# Nanobody variants against a resolvase HTH domain protein

The target was a resolvase HTH domain-containing protein from Lactobacillaceae.

Target sequence: MPVISNNMAKAIKRQRGELNLKVSDLAEQTNLSRFTLYRVLNGTGEYVTDKTYNALNEWLYQKL

Starting nanobody, numbered sequentially along the chain: EVQLVESGGGLVQPGGSLRLSCAASGFTFRYNHMSWVRQAPGKGLEWVATIIAVGSRTDYVDSVKGRFTISRDNAKKSLYLQMNSLRAEDTAVYYCAKWRFLRLEFDSRGQGTLVTVSS

Modelled complex:
Amino acid sequence: MPVISNNMAKAIKRQRGELNLKVSDLAEQTNLSRFTLYRVLNGTGEYVTDKTYNALNEWLYQKL
Amino acid sequence: EVQLVESGGGLVQPGGSLRLSCAASGFTFRYNHMSWVRQAPGKGLEWVATIIAVGSRTDYVDSVKGRFTISRDNAKKSLYLQMNSLRAEDTAVYYCAKWRFLRLEFDSRGQGTLVTVSS
């Protein structure tokens, strides 16, 4: 299972803050549950599914 | 260690075609967005195309749209660039590069493969 590194989590937090998104908005944009997103946003080095990793990695790319 | 090895370049006439390949190792290829970049003689690096990790989305610089196709085979850890309708301005050394979630990593690019489009 892939890992959401600390640097990746920081990038997600920064981008969510810059776009002024609630966790529910991020859930809609990534098609992930709020539970999954809270785990990623509040944890360090979280192991996630390929689906979760790819959704977040693609979301970051799209917001460049 | 990350390794990217480009191949498939050569001398071709205007209007011709080439298919570039990039063999990847030392990282989990399927988790990484990948790009082709090129450097024309005496010029800086120009981004050409990107394909996301899962392969379903591609983006291109305007000058190559409709002529170039980026693709990947995650099982073979390989990236490709099909170049059709080649023009003299496509002459460059072509590199593949991997993304680090937010940015391209040029430090790990290979030696490149030279494409020369000339009459």

Nothing was measured experimentally; all structures and binding effects are computational predictions.

## CDR3 beside target Asn7

The first mutant was p.Phe101Val, and its predicted effect on binding was neutral. In the binder's CDR3, Phe101 had rested against target Asn7 and Met8, whereas the smaller valine reached only Met8. The ring's contact with Asn7 therefore seemed dispensable in this setting. The starting design remained the baseline.

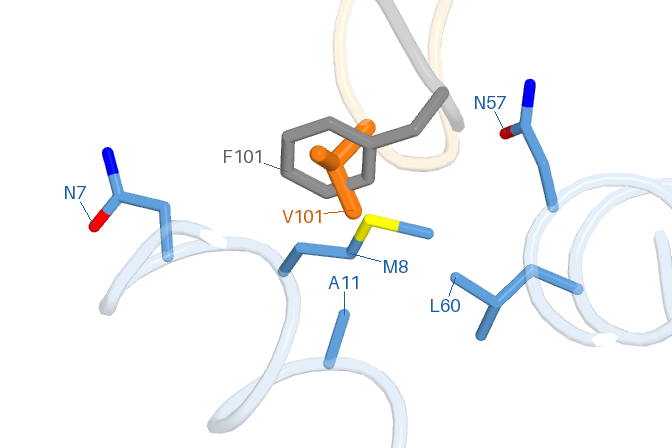
The p.Phe101Val change, with the old side chain in gray, the new one in orange, and target Asn7, Met8, Ala11, Asn57 and Leu60 in blue. Only one of the repeated predictions is pictured each time, with dashes for its possible hydrogen bonds; the description keeps to bonds found in a majority of the models.

The p.Arg100Tyr mutant, set against the baseline, was a stronger predicted binder. Arg100 in CDR3 had had no lasting partner, but tyrosine lay against target Asn7 and hydrogen-bonded to it. A ring with a hydroxyl offers an amide both a flat surface and a polar partner, which probably explained the gain. Binder Asp59 also picked up packing against target Tyr61. The change was carried forward.

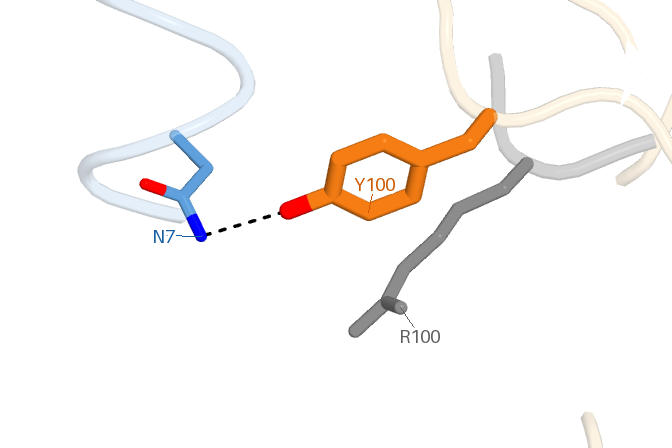
The p.Arg100Tyr change beside target Asn7.

## CDR2 and CDR1 along target Asp50 to Tyr61

With p.Arg57Asn, the binder was predicted to grip the target far worse. Arg57 in CDR2 had lain against target Tyr61. The mutant could not be placed reliably on the target, so its contacts were unknown, though asparagine may have been too short to cover the ring as arginine had. The baseline kept Arg57.

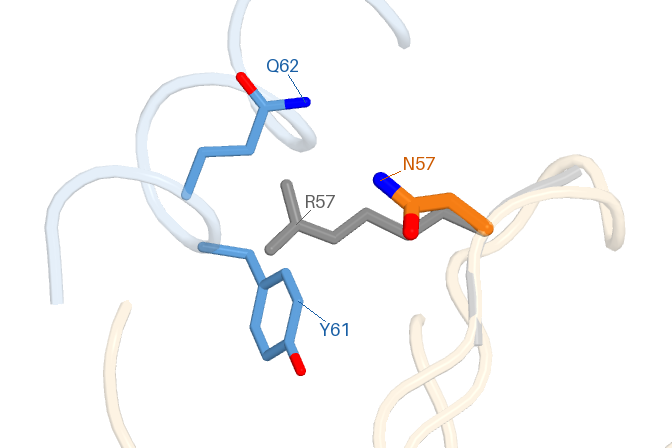
The p.Arg57Asn mutant laid onto the earlier design's pose, with target Tyr61 and Gln62.

The double mutant p.Arg30Glu and p.Tyr31Met performed worse than the baseline in the prediction. In CDR1, Arg30 had formed a salt bridge with target Asp50; glutamate, which shares that residue's charge, found no stable contact. Binder Met31 packed against target Asp50 and Tyr53 and kept the backbone hydrogen bond to Asn57, but lacked tyrosine's hydrogen bond to Asp50 and its contact with Pro2. Either change could have caused the decline, and neither was kept.

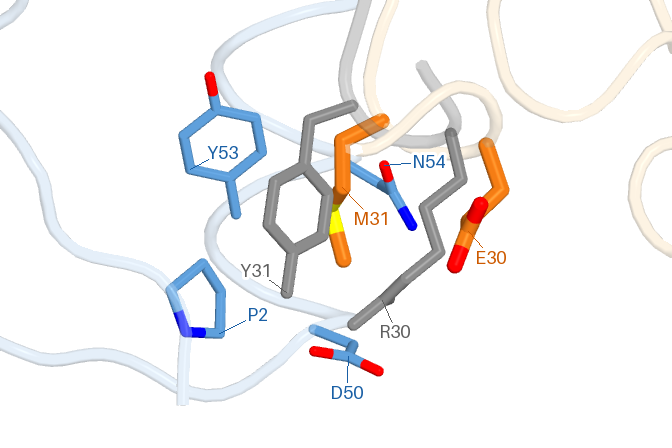
The p.Arg30Glu and p.Tyr31Met changes with target Pro2, Asp50, Tyr53 and Asn54.

## CDR3 near target Met8 and Leu60

Introducing p.Phe101Tyr and p.Leu102Gly together gave an improvement in computed binding. In this baseline, binder Phe101 had touched target Asn7, Met8, Ala11 and Leu60, and tyrosine retained only Asn7 and Met8. Binder Leu102 had packed against target Ala11, Leu60 and Leu64, while glycine merely grazed Leu60. The reduced packing did not explain the gain. Glycine may have let the loop relax, but neither change was isolated here. Both entered the baseline.

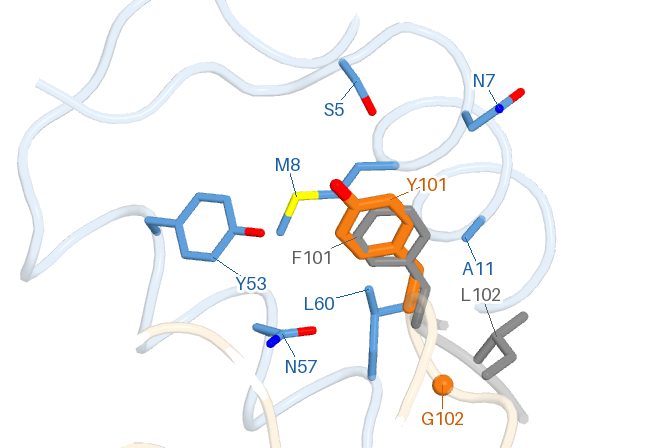
The p.Phe101Tyr and p.Leu102Gly changes among target residues including Asn7, Met8, Ala11 and Leu60.

## Polar contacts of CDR2 and CDR1

According to the prediction, the p.Asp59Phe mutant bound far worse than the baseline. Asp59 in CDR2 had hydrogen-bonded to target Tyr61 and packed against both Tyr61 and Lys63. No dependable arrangement of the mutant complex emerged. Phenylalanine cannot make that hydrogen bond, and its bulk may also have suited the site poorly. The change was discarded.

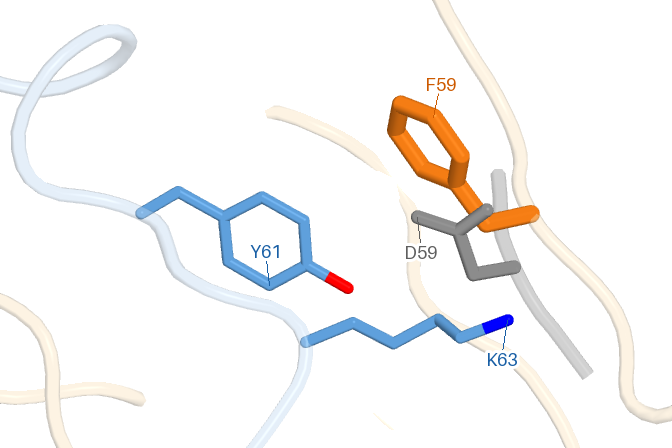
The p.Asp59Phe change with target Tyr61 and Lys63.

Next came p.Tyr31Asn, whose predicted effect was strongly unfavorable for binding. In CDR1, asparagine preserved the hydrogen bond to target Asp50, the backbone bond to Asn57 and the packing against Tyr53, and even added a hydrogen bond to Asn54. However, it lost target Pro2. Farther away, binder Trp47, Trp99 and Leu104 lost contacts with target Lys63 or Leu64, while CDR3 gained others with Ala11 and Leu60. An extra polar bond apparently could not replace the ring, which may have helped seat the whole binder. Tyr31 stayed.

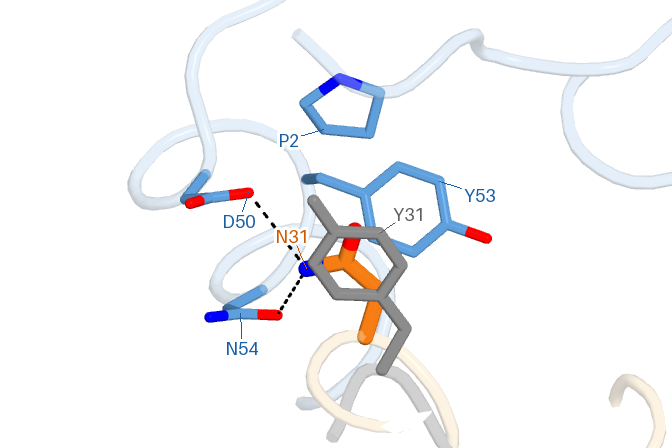
The p.Tyr31Asn change with target Pro2, Asp50, Tyr53 and Asn54.

The mutant combining p.Val54Tyr and p.Asp59Val was a much weaker predicted binder than the baseline. Both changes lay in CDR2, where Val54 had touched target Asn54 and Asp59 had engaged target Tyr61 and Lys63. The new complex was too uncertain to read contacts from. Losing the aspartate's hydrogen bond was again a plausible cause, but the tyrosine's effect could not be separated from it. Both changes were dropped.

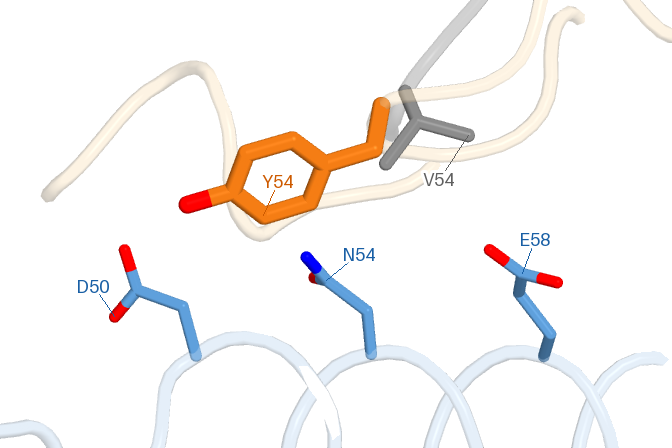
The p.Val54Tyr change, laid onto the earlier design's pose, with target Asp50, Asn54 and Glu58.

## CDR3 position 102

With p.Gly102Arg, the binder's modelled grip was far worse. Where glycine had only brushed target Leu60, arginine formed a salt bridge with target Glu18 but also approached the positively charged Arg14. Binder Trp99 and Tyr101 gained packing around target Leu60, while Trp99 lost target Leu64 and framework Trp47 lost both Lys63 and Leu64. Repulsion and altered seating may have outweighed the salt bridge. The baseline was unchanged.

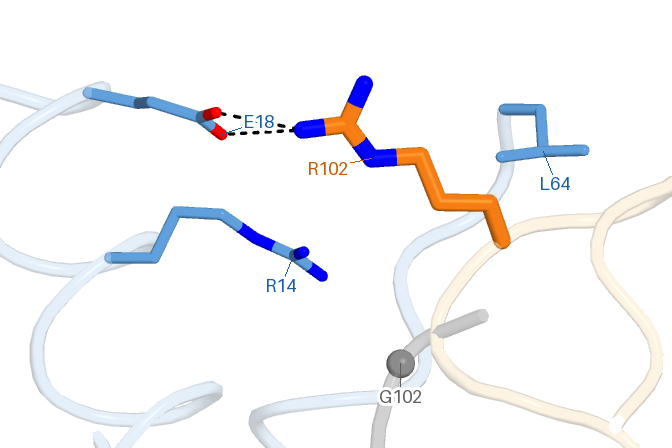
The p.Gly102Arg change with target Arg14, Glu18 and Leu64, the old binder laid onto the new pose.

Against the target, the p.Gly102Ser mutant was computed to perform far worse than the baseline. Serine traded glycine's faint contact with target Leu60 for equally faint ones with Ala11, Arg14 and Leu64. Binder Trp99 again gained target Leu60, Trp47 again lost Lys63 and Leu64, and binder Asp59 lost Lys63 too. Since serine is small and neutral, charge alone could not account for this position's sensitivity. Glycine was retained.

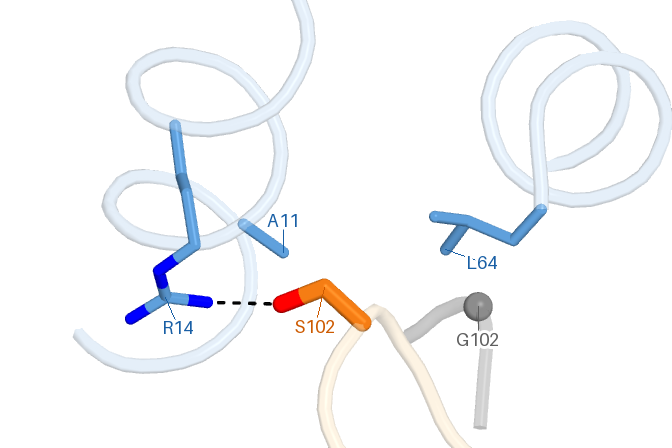
The p.Gly102Ser change with target Ala11, Arg14 and Leu64, the old binder laid onto the new pose.

## The loops around target Asp50, Tyr61 and Met8

For p.Tyr31Asp, the computed effect on binding was strongly unfavorable. Of this CDR1 residue's contacts, only the backbone hydrogen bond to target Asn57 survived. Packing against target Pro2 and Tyr53 vanished, as did the hydrogen bond to Asp50, which a second carboxylate would probably repel. Elsewhere, binder His33 lost target Glu58 and binder Tyr101 gained target Leu60. The change was not kept.

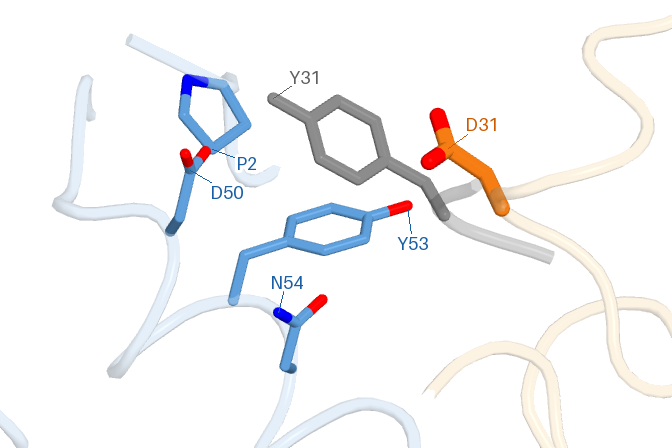
The p.Tyr31Asp change with target Pro2, Asp50, Tyr53 and Asn54.

The mutant carrying p.Asp59Glu and p.Tyr101His, set against the baseline, was predicted to be a far weaker binder. Binder Asp59 had held target Tyr61 and Lys63, and binder Tyr101 had covered target Asn7 and Met8. With a longer acid in CDR2 and a smaller, more polar ring in CDR3, the binder had no trustworthy placement. This mutant alone could not show which change mattered, and both were set aside.

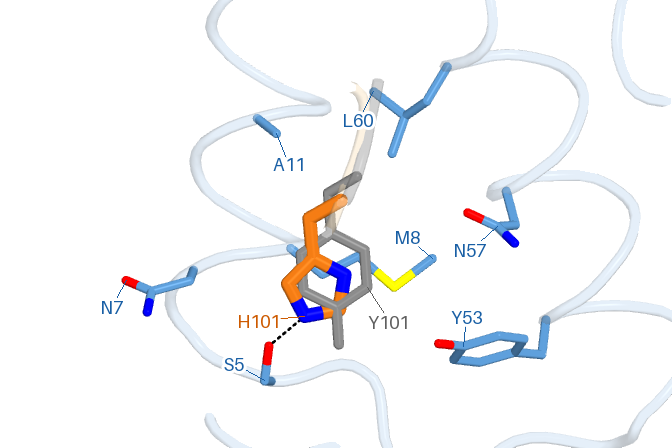
The p.Tyr101His change among target residues including Asn7, Met8, Ala11 and Leu60.

Introducing p.Asp59Glu alone gave a steep decline in predicted binding. Glutamate kept the hydrogen bond to target Tyr61 and the packing against Tyr61 and Lys63, but binder Ile52 lost its contact with Tyr61. The extra methylene may have disturbed CDR2's fit around that ring, although the visible difference was small for so large an effect. This change could have accounted for the preceding result, leaving histidine's role unresolved. Asp59 stayed.

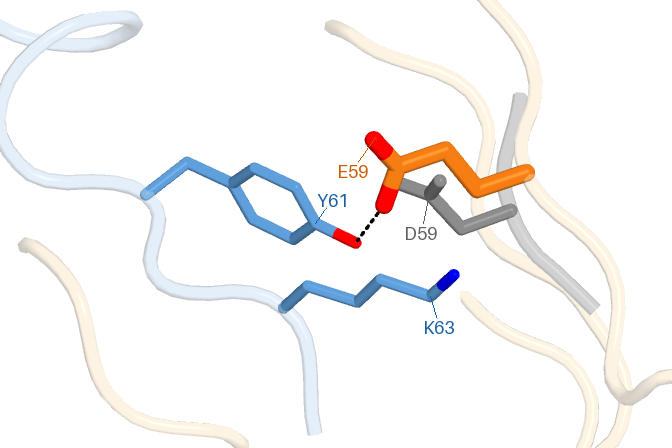
The p.Asp59Glu change with target Tyr61 and Lys63.

## The loops along target Asp50 to Leu60

According to the prediction, the p.Val54Arg mutant bound better than the baseline. Valine in CDR2 had touched only target Asn54. Arginine preserved that contact and extended to target Glu58, packing against it and forming a salt bridge. Its length and positive charge appeared well matched to this acidic spot on the helix. The mutant became the baseline.

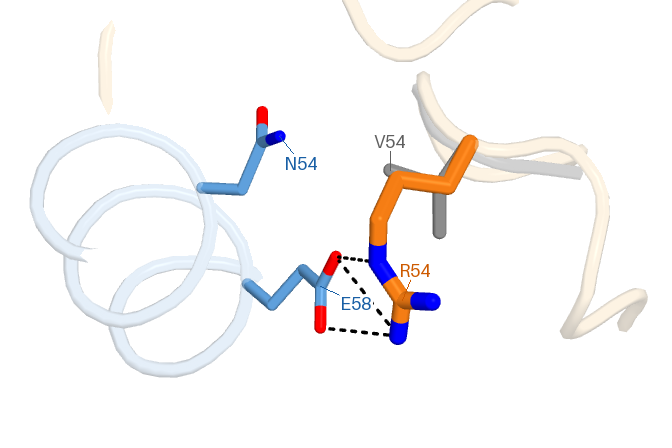
The p.Val54Arg change with target Asn54 and Glu58.

The p.Gly102Ala change was strongly unfavorable for modelled binding. In CDR3, alanine skimmed target Arg14 instead of Leu60. Binder Trp99 gained target Leu60, binder Trp47 and Leu104 lost target Leu64, and framework Lys65 was no longer near the like charge of target Lys63. Even a methyl group thus shifted contacts much as serine and arginine had, suggesting that this loop relied on a backbone shape most accessible to glycine. The change was discarded.

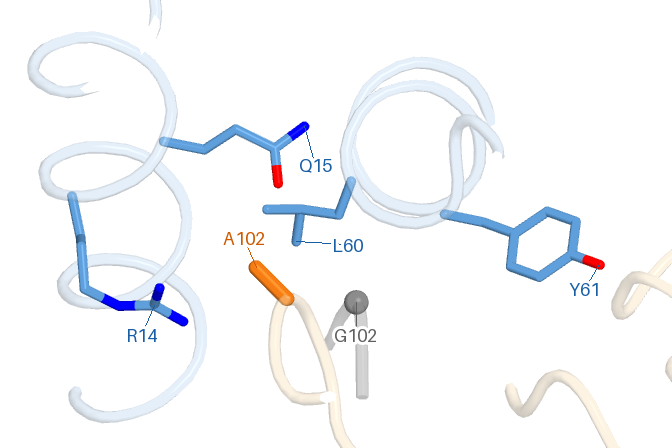
The p.Gly102Ala change with target Arg14, Gln15, Leu60 and Tyr61.

The mutant with p.Arg30Glu and p.Arg54Ser was predicted to perform worse than the baseline. By this stage, Arg30 in CDR1 had no persistent target contact, and glutamate made none either. In CDR2, serine gave up the salt bridge to target Glu58 and the packing against Asn54, leaving only a glancing contact with Glu58. That loss was the likelier cause, though the pairing left it unproven. Neither change was kept.

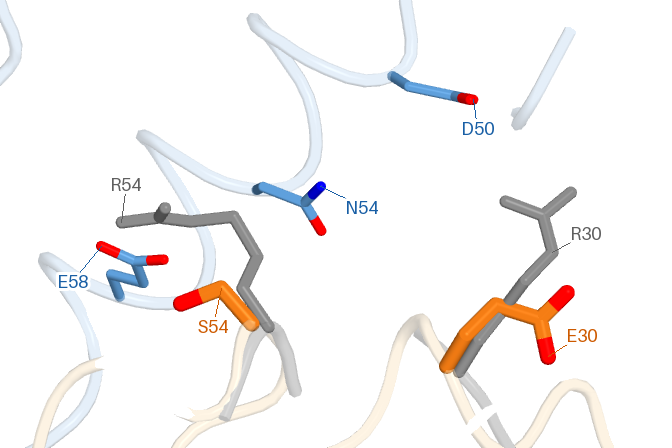
The p.Arg30Glu and p.Arg54Ser changes with target Asp50, Asn54 and Glu58.

## The whole interface

The best design carried p.Val54Arg, p.Arg100Tyr, p.Phe101Tyr and p.Leu102Gly. It was predicted to bind far better than the start, with moderate confidence in the modelled interface.

Final sequence: EVQLVESGGGLVQPGGSLRLSCAASGFTFRYNHMSWVRQAPGKGLEWVATIIARGSRTDYVDSVKGRFTISRDNAKKSLYLQMNSLRAEDTAVYYCAKWYYGRLEFDSRGQGTLVTVSS

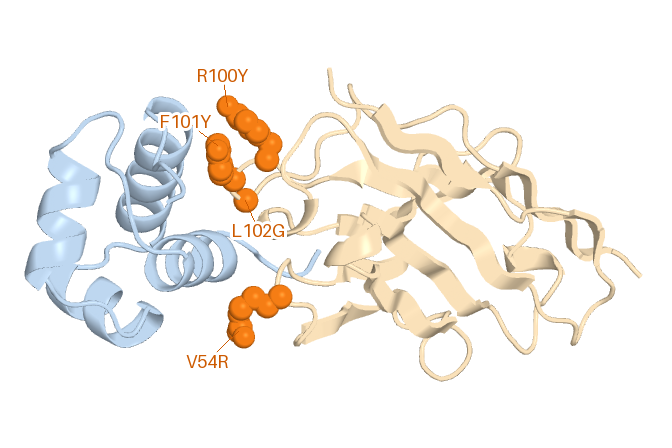
The final complex, with the target in pale blue, the binder in pale orange and side chains that differ from the start as orange spheres.

The predictions favored a binder that surrounded target Tyr61, using His33, Thr50, Ile52, Arg57, Asp59 and Trp99. Within that group, they preferred the long arginine at 57 over asparagine, and the short acid at 59 even over glutamate. Nearby, they favored a long, positive side chain at binder position 54 to reach target Glu58. At binder position 31 they favored tyrosine, which combined packing against target Pro2 and Tyr53 with a hydrogen bond to Asp50.

In CDR3, the favored pattern was a hydrogen-bonding aromatic at 100 facing target Asn7, followed by Tyr101 and Gly102, although position 101 had earlier tolerated valine. The predictions argued against small polar residues at binder position 31, longer or nonpolar ones at 59, and replacing Gly102, where alanine, serine and arginine each cost packing elsewhere against target Leu64.